# Side-chain replacements in a minibinder against a snake C-type lectin domain

A phenylalanine on a strand of the target offers its aromatic ring to an approaching binder, amid loops bearing both nonpolar and charged side chains. The target is a C-type lectin domain-containing protein from Colubroidea, and the binder is a helical miniprotein of 83 residues. All structures and binding outcomes here are computed predictions, untested by experiment.

Target sequence: AHTANFVSVSKQPSTLSHTDRMLILTNASVACPDSWIGYLGKCFYVSKEERNWSLSLSICSSFNASLAVIDSQKELDFWVEILNPLHYWFGLSREVNQTWKWSNGTESKILFPVRGEGFCAYVNGKGASSTICSMEKYFLCSQPESCRTAG

Starting binder sequence: MSEVAKEIEELARTVSLETLQEAAEEGVEAYKQYGDAYLEELDREFNEVVSEYPGPLTPEQIDAAKMIAFRRLIKKLELASKQ

Co-folded model of the target and the binder:
Amino acid sequence: AHTANFVSVSKQPSTLSHTDRMLILTNASVACPDSWIGYLGKCFYVSKEERNWSLSLSICSSFNASLAVIDSQKELDFWVEILNPLHYWFGLSREVNQTWKWSNGTESKILFPVRGEGFCAYVNGKGASSTICSMEKYFLCSQPESCRTAG
Amino acid sequence: MSEVAKEIEELARTVSLETLQEAAEEGVEAYKQYGDAYLEELDREFNEVVSEYPGPLTPEQIDAAKMIAFRRLIKKLELASKQ
């Protein structure tokens, strides 16, 4: 992260948080349930409990969501920063000798590396990693944003 | 040479300290959840992997064998969780 550049207005970590907050507020025009976080056109639930990957997926499904779909390195970097130092499951899993698949069935490209030897993916302070799916971790759900317009 | 022995040689050229440390960190978490059974199974996998190599192993090959054992155990645990 090269930061010695043109950020003349602020140098503080709280100001970086303020910028992230402004980004969240900009996306708040998206209709998200109370206590969910709107970001880049999606609504996210940040769990307060730890569950294994499968149960986490089931809980997200009960909210009409899935384990989070992270569409870009930018989106991953945002969650890495916000969630650190805790570890959160998200919506990638794989079968033995298979490629990673999104839990919501989309075939969206995976635009960041997933480290580790596991079969279920989670976010840590280094980015996306993987471990044993039966491990308990916090989890992140997402759903597509809803349009608030009547039509 | 067995396929495992070939895997040891290939992985020994690429395995990094960071990769080993990440596996070790995940191992600590697994130990907290599964207890001594995790360590016993990991040791068993490691001994099996090493037994496939025809001779003494270099430090890098030992690291590779540790990674192969870890991969095997992760796979075993994943398959067992689907029962």

Binder helix 4 lies against that phenylalanine, Phe119, and against target Val96, Glu117 and Ile132. Helix 2 meets target residues including Tyr122, Thr131, Ser134 and Met135. Throughout, residues numbered above 83 belong to the target, and the others to the binder. Each variant is made from, and compared with, the parent sequence, meaning the best design so far.

## Phe70Asn

Predicted affinity falls with Phe70Asn. The phenylalanine on helix 4 packs against target Glu117, whereas the asparagine variant cannot be placed reliably. A small amide probably covers less of the glutamate's carbon chain than a broad ring does. Phe70 stays.

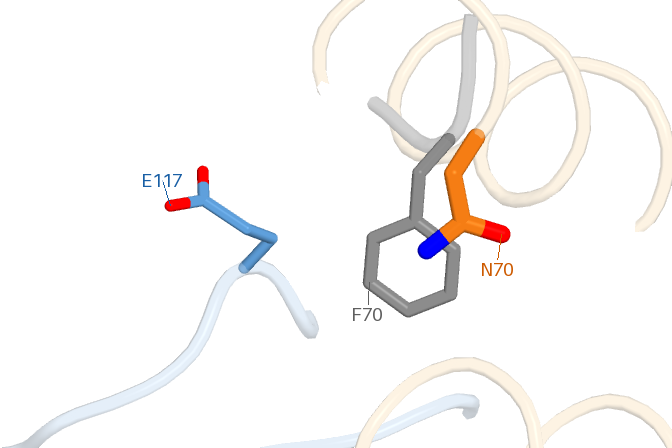
Phe70Asn laid onto the parent's pose near target Glu117, with the old side chain gray, the new one orange and target residues blue. In every panel, a dashed line is a polar contact in that particular model; the text counts only contacts that most of the models share.

## Lys75Leu

With Lys75Leu, predicted affinity rises sharply. Both side chains reach from helix 4 to target Val96 and Phe119, but leucine brings no charge to this nonpolar patch, which likely explains the gain. Although binder Glu22 loses its hydrogen bond to target Ser129, this variant becomes the parent sequence.

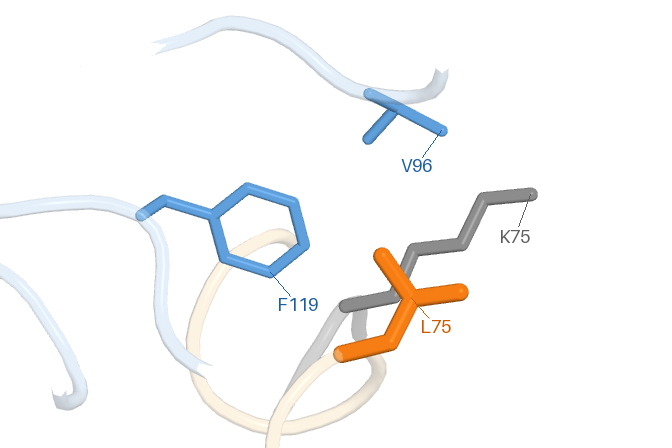
Lys75Leu with target Val96 and Phe119.

## Arg71His

Arg71His sends predicted affinity steeply down. The arginine, on helix 4, lies along target Glu117 and forms a salt bridge with it. No dependable binding geometry emerges for histidine, which is shorter and mostly uncharged and may fill neither role. Arg71 is retained.

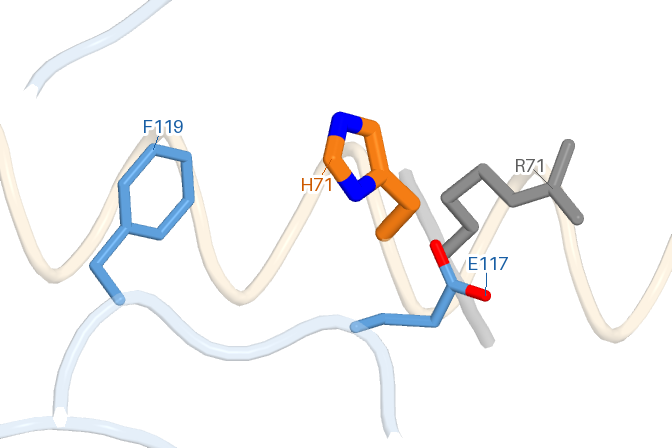
Arg71His with target Glu117 and Phe119.

## Glu26Tyr and Leu75Ile

Together, Glu26Tyr and Leu75Ile cause a large fall in predicted affinity. In the parent, Glu26 on helix 2 hydrogen-bonds to target Tyr122 and Thr131, while Leu75 meets Val96 and Phe119. The variant's placement is uncertain. A bulky ring could disrupt the hydrogen bonds, or branched isoleucine could fit less well, but the effects cannot be separated. Neither replacement is kept.

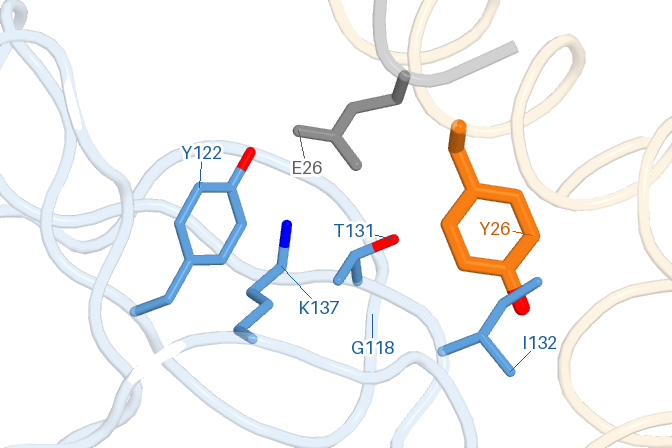
Glu26Tyr with target Gly118, Tyr122, Thr131, Ile132 and Lys137.

## Gln33Ser

Gln33Ser lowers predicted affinity. From helix 2, glutamine hydrogen-bonds to the backbone of target Ser134 and rests against Met135. Serine only grazes Met135, and binder Tyr34 also loses its hydrogen bond to Ser134. Serine seems too short for the gap, and the parent is unchanged.

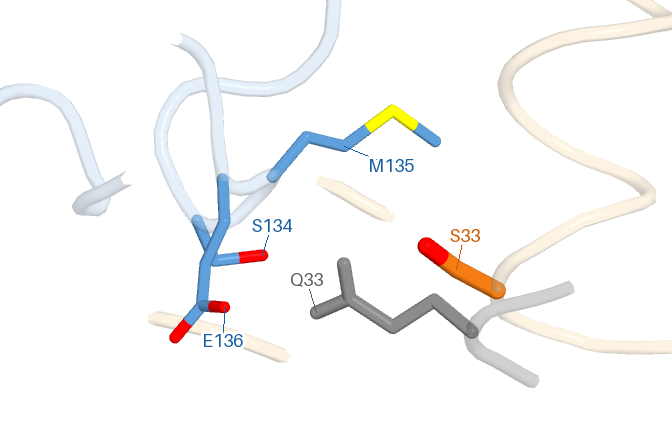
Gln33Ser with target Ser134, Met135 and Glu136.

## Glu78Val

Predicted affinity falls steeply with Glu78Val. The glutamate on helix 4 contacts target Phe119 and Cys133 and, in this parent, hydrogen-bonds to the Cys133 backbone. A valine side chain cannot make that bond, which may be why the variant finds no convincing fit. Glu78 stays.

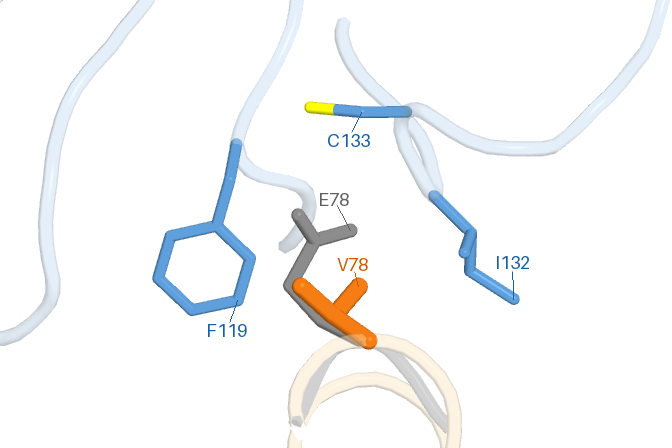
Glu78Val laid onto the parent's pose, with target Phe119, Ile132 and Cys133.

## Leu75Gly

A large drop in predicted affinity follows Leu75Gly. The side chain that covers target Val96 and Phe119 is gone, and the complex is no longer modelled with confidence. Lost nonpolar packing is a likely cause, perhaps compounded by glycine's tendency to destabilize helices. The parent keeps Leu75.

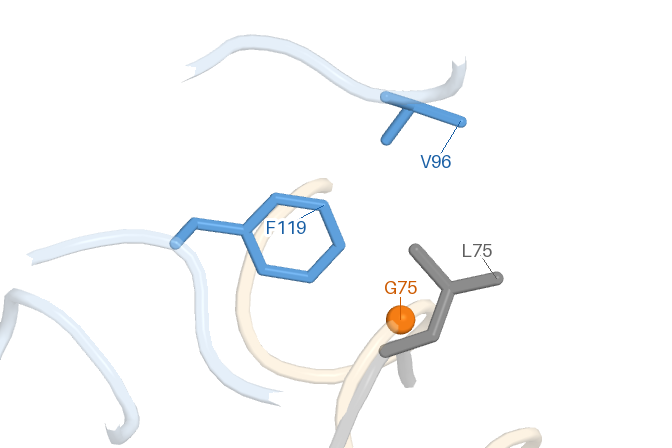
Leu75Gly with target Val96 and Phe119.

## Phe70Gln

Phe70Gln greatly reduces predicted affinity and is set aside. Without the ring against target Glu117, the binder's position is again unresolved. Glutamine is longer than asparagine, so extra reach alone does not appear to make an amide a substitute for phenylalanine.

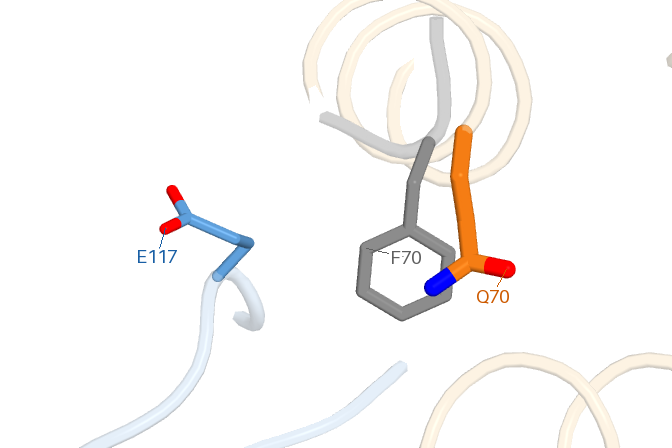
Phe70Gln laid onto the parent's pose, with target Glu117.

## Tyr34Met and Phe70Lys

When Tyr34Met is combined with Phe70Lys, predicted affinity falls sharply. The pair removes both a helix 2 hydrogen bond to target Ser134 and the ring against Glu117. Lysine could in principle pair with that glutamate, but no trustworthy structure supports this. Neither replacement can be blamed alone, and both are dropped.

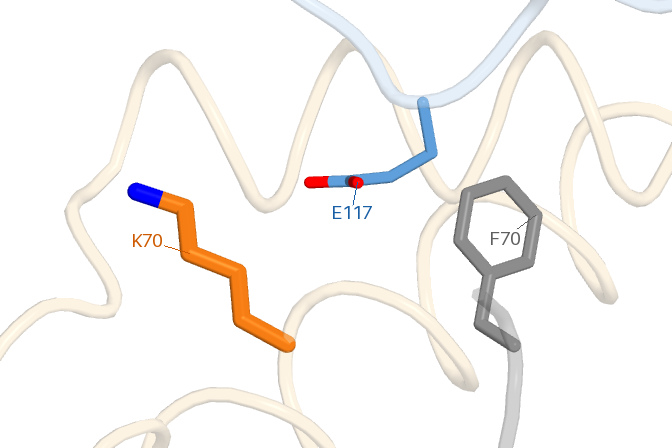
Phe70Lys laid onto the parent's pose, with target Glu117.

## Ala30Leu and Gln33Arg

Ala30Leu and Gln33Arg together bring a large rise in predicted affinity. On helix 2, alanine scarcely reaches target Met135, whereas leucine packs against both Ile132 and Met135. Arginine preserves glutamine's contacts with the Ser134 backbone and Met135, and adds packing and a further hydrogen bond to Ser134.

Elsewhere, binder Glu26 shifts its packing from target Tyr122 to Thr131, Ile74 gains contact with Glu117, and Tyr34 loses its bond to Ser134. Fuller nonpolar coverage and the added hydrogen bond may both help, though their shares are unknown. Both replacements enter the parent sequence.

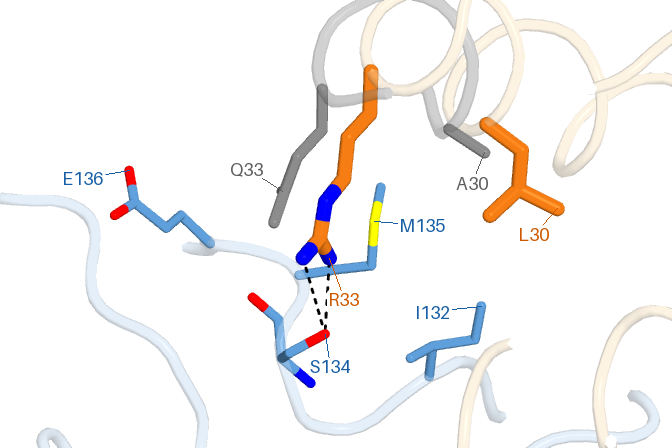
Ala30Leu and Gln33Arg with target Ile132, Ser134, Met135 and Glu136.

## Glu78Ser

With Glu78Ser, predicted affinity falls far below the parent's. Serine still touches target Phe119 but loses both the packing and the backbone hydrogen bond at Cys133. Helix 2 gains contacts with target Asn124, Lys126 and Lys137, while Glu22 leaves Arg115, Leu30 leaves Ile132 and Arg33 loses a bond to Ser134. Taken with valine, this suggests that position 78 needs reach as well as a hydrogen-bond acceptor. Glu78 is retained.

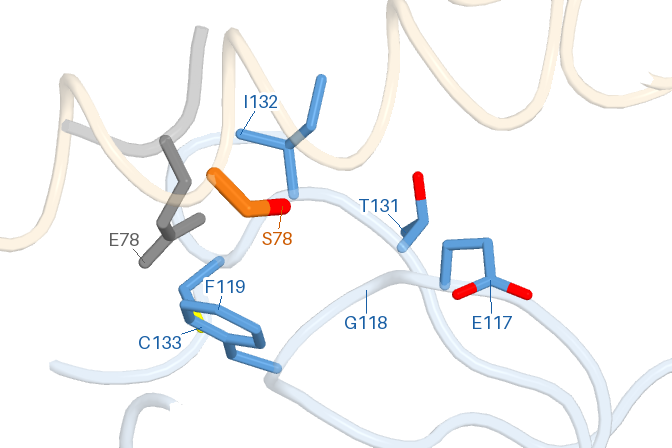
Glu78Ser with target residues including Phe119, Ile132 and Cys133.

## Glu25Tyr and Glu78Phe

The combination of Glu25Tyr and Glu78Phe cuts predicted affinity heavily. It removes the salt bridge from helix 2 to target Lys126 and the carboxylate that bonds to the Cys133 backbone. Where the new rings would sit is unclear. The result agrees with the other losses at position 78, although Glu25Tyr may contribute. Neither is carried forward.

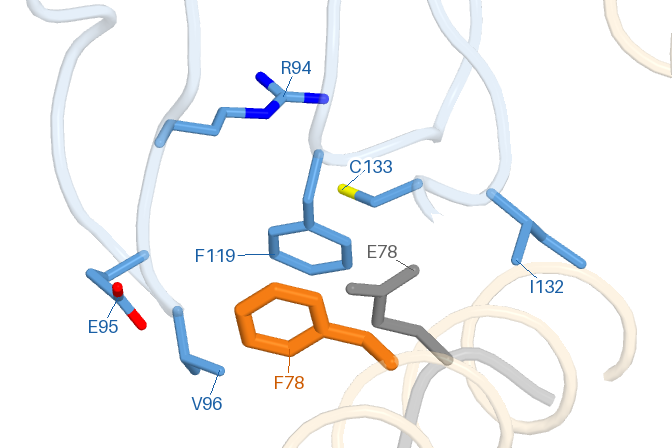
Glu78Phe with target residues including Val96, Phe119 and Cys133.

## Ile74Met

Ile74Met leaves predicted affinity about level. Isoleucine on helix 4 contacts target Glu117, Phe119 and Ile132. Methionine trades Phe119 for Thr131, and binder Tyr34 gains contact with Ile132. A flexible nonpolar chain appears to serve about equally well, and the parent keeps Ile74.

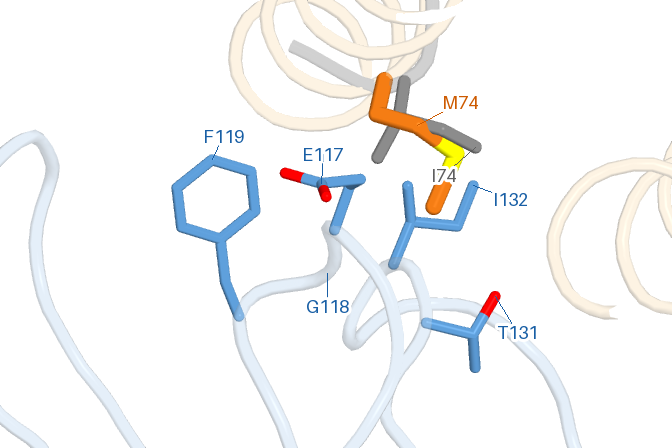
Ile74Met with target Glu117, Gly118, Phe119, Thr131 and Ile132.

## Arg71Ser

Predicted affinity drops sharply with Arg71Ser. In this parent, arginine packs against target Glu117 without a salt bridge. Serine also touches Glu117 and even adds a hydrogen bond, so the contacts do not explain the loss. Length or positive charge may matter, as the histidine variant also suggests. Arg71 stays.

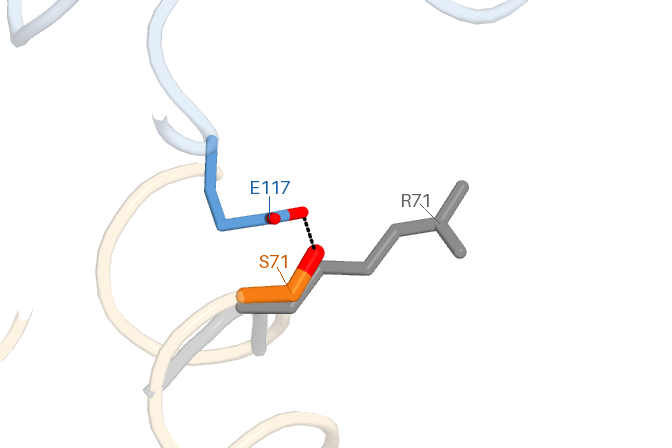
Arg71Ser with target Glu117.

## Met67Lys

Met67Lys makes little difference to predicted affinity. At this helix 4 position, packing against target Glu117 gives way to a salt bridge with it. The new attraction may simply offset the lost packing and the cost of partly desolvating the charges. Met67 is retained.

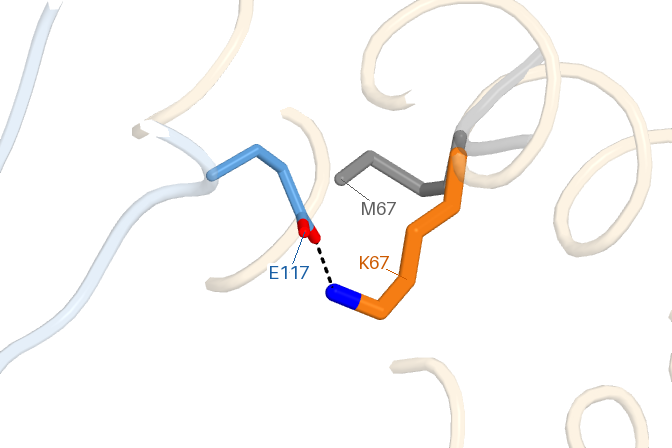
Met67Lys with target Glu117.

## Arg71Lys

Predicted affinity holds roughly steady with Arg71Lys. Lysine lies against target Glu117 as arginine does. Since histidine and serine both fare badly, a long, positive side chain seems to be what suits this acidic neighbor. The parent is unchanged.

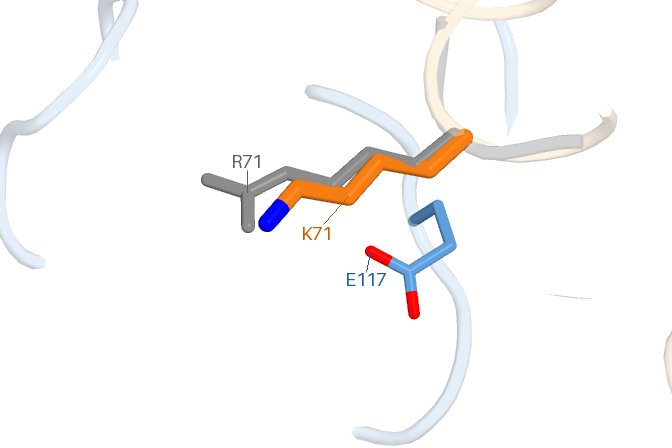
Arg71Lys with target Glu117.

## Ile74His

Ile74His produces a steep fall in predicted affinity. Histidine keeps contact with target Glu117 and Ile132 and exchanges Phe119 for Thr131. The tolerated methionine does the same, so that exchange alone cannot account for the result. More plausibly, a rigid polar ring is poorly suited to packing beside Ile132. Ile74 stays.

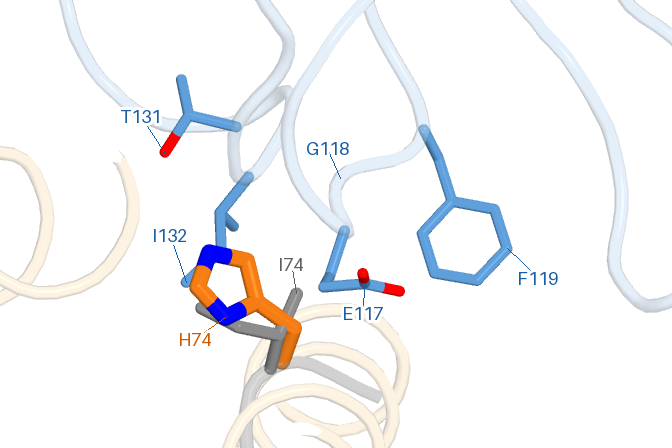
Ile74His with target Glu117, Gly118, Phe119, Thr131 and Ile132.

## Glu22Asp

Glu22Asp raises predicted affinity. Glutamate on helix 2 only packs against target Arg115, whereas aspartate forms salt bridges with both Arg115 and Lys126. The charge is the same, so the shorter chain probably positions it better. The replacement is kept.

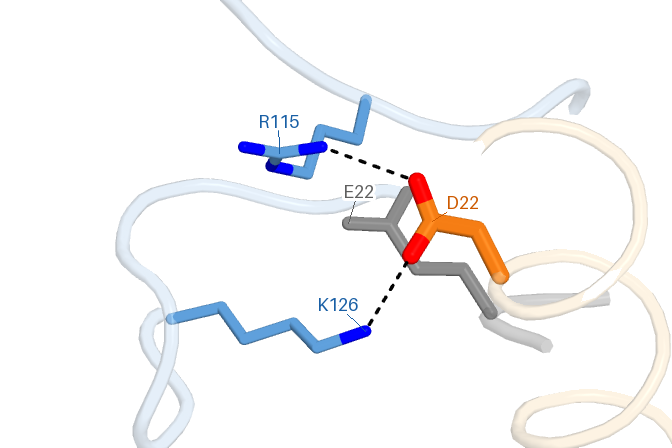
Glu22Asp with target Arg115 and Lys126.

## The design with Glu22Asp, Ala30Leu, Gln33Arg and Lys75Leu

The best design of the series carries these four replacements. Its interface is modelled confidently, and its predicted affinity is far above that of the starting binder.

Final binder sequence: MSEVAKEIEELARTVSLETLQDAAEEGVELYKRYGDAYLEELDREFNEVVSEYPGPLTPEQIDAAKMIAFRRLILKLELASKQ

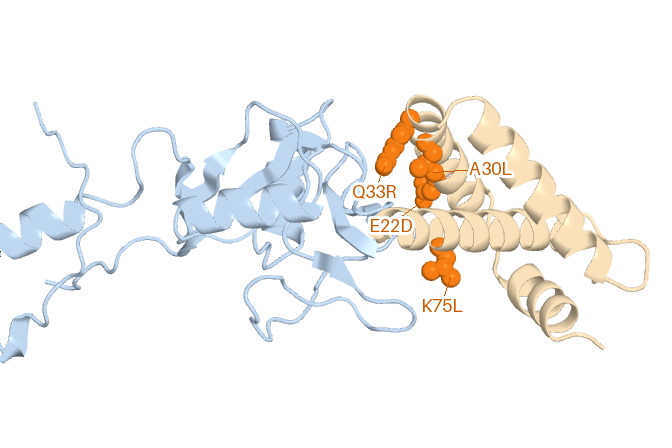
The whole final complex, with the target pale blue, the binder pale orange and side chains that differ from the start as orange spheres.

## What this target wants from a binder

On binder helix 4, the predictions favor leucine at 75 against target Val96 and Phe119, isoleucine or methionine at 74 beside Ile132, and glutamate at 78 reaching the Cys133 backbone. Around target Glu117, they favor phenylalanine at 70 and arginine or lysine at 71, while 67 accepts methionine or lysine.

On helix 2, they favor aspartate at 22 for target Arg115 and Lys126, and the pairing of leucine at 30 with arginine at 33 over Ile132, Ser134 and Met135. Binder Glu25 pairs with Lys126, and Glu26 bonds to Tyr122 and Thr131, though neither is tested alone.

The replacements to avoid, by these predictions, are amides at 70, histidine or serine at 71, histidine at 74, glycine or lysine at 75, and short side chains at 33 or 78 that give up a hydrogen bond to the target's backbone.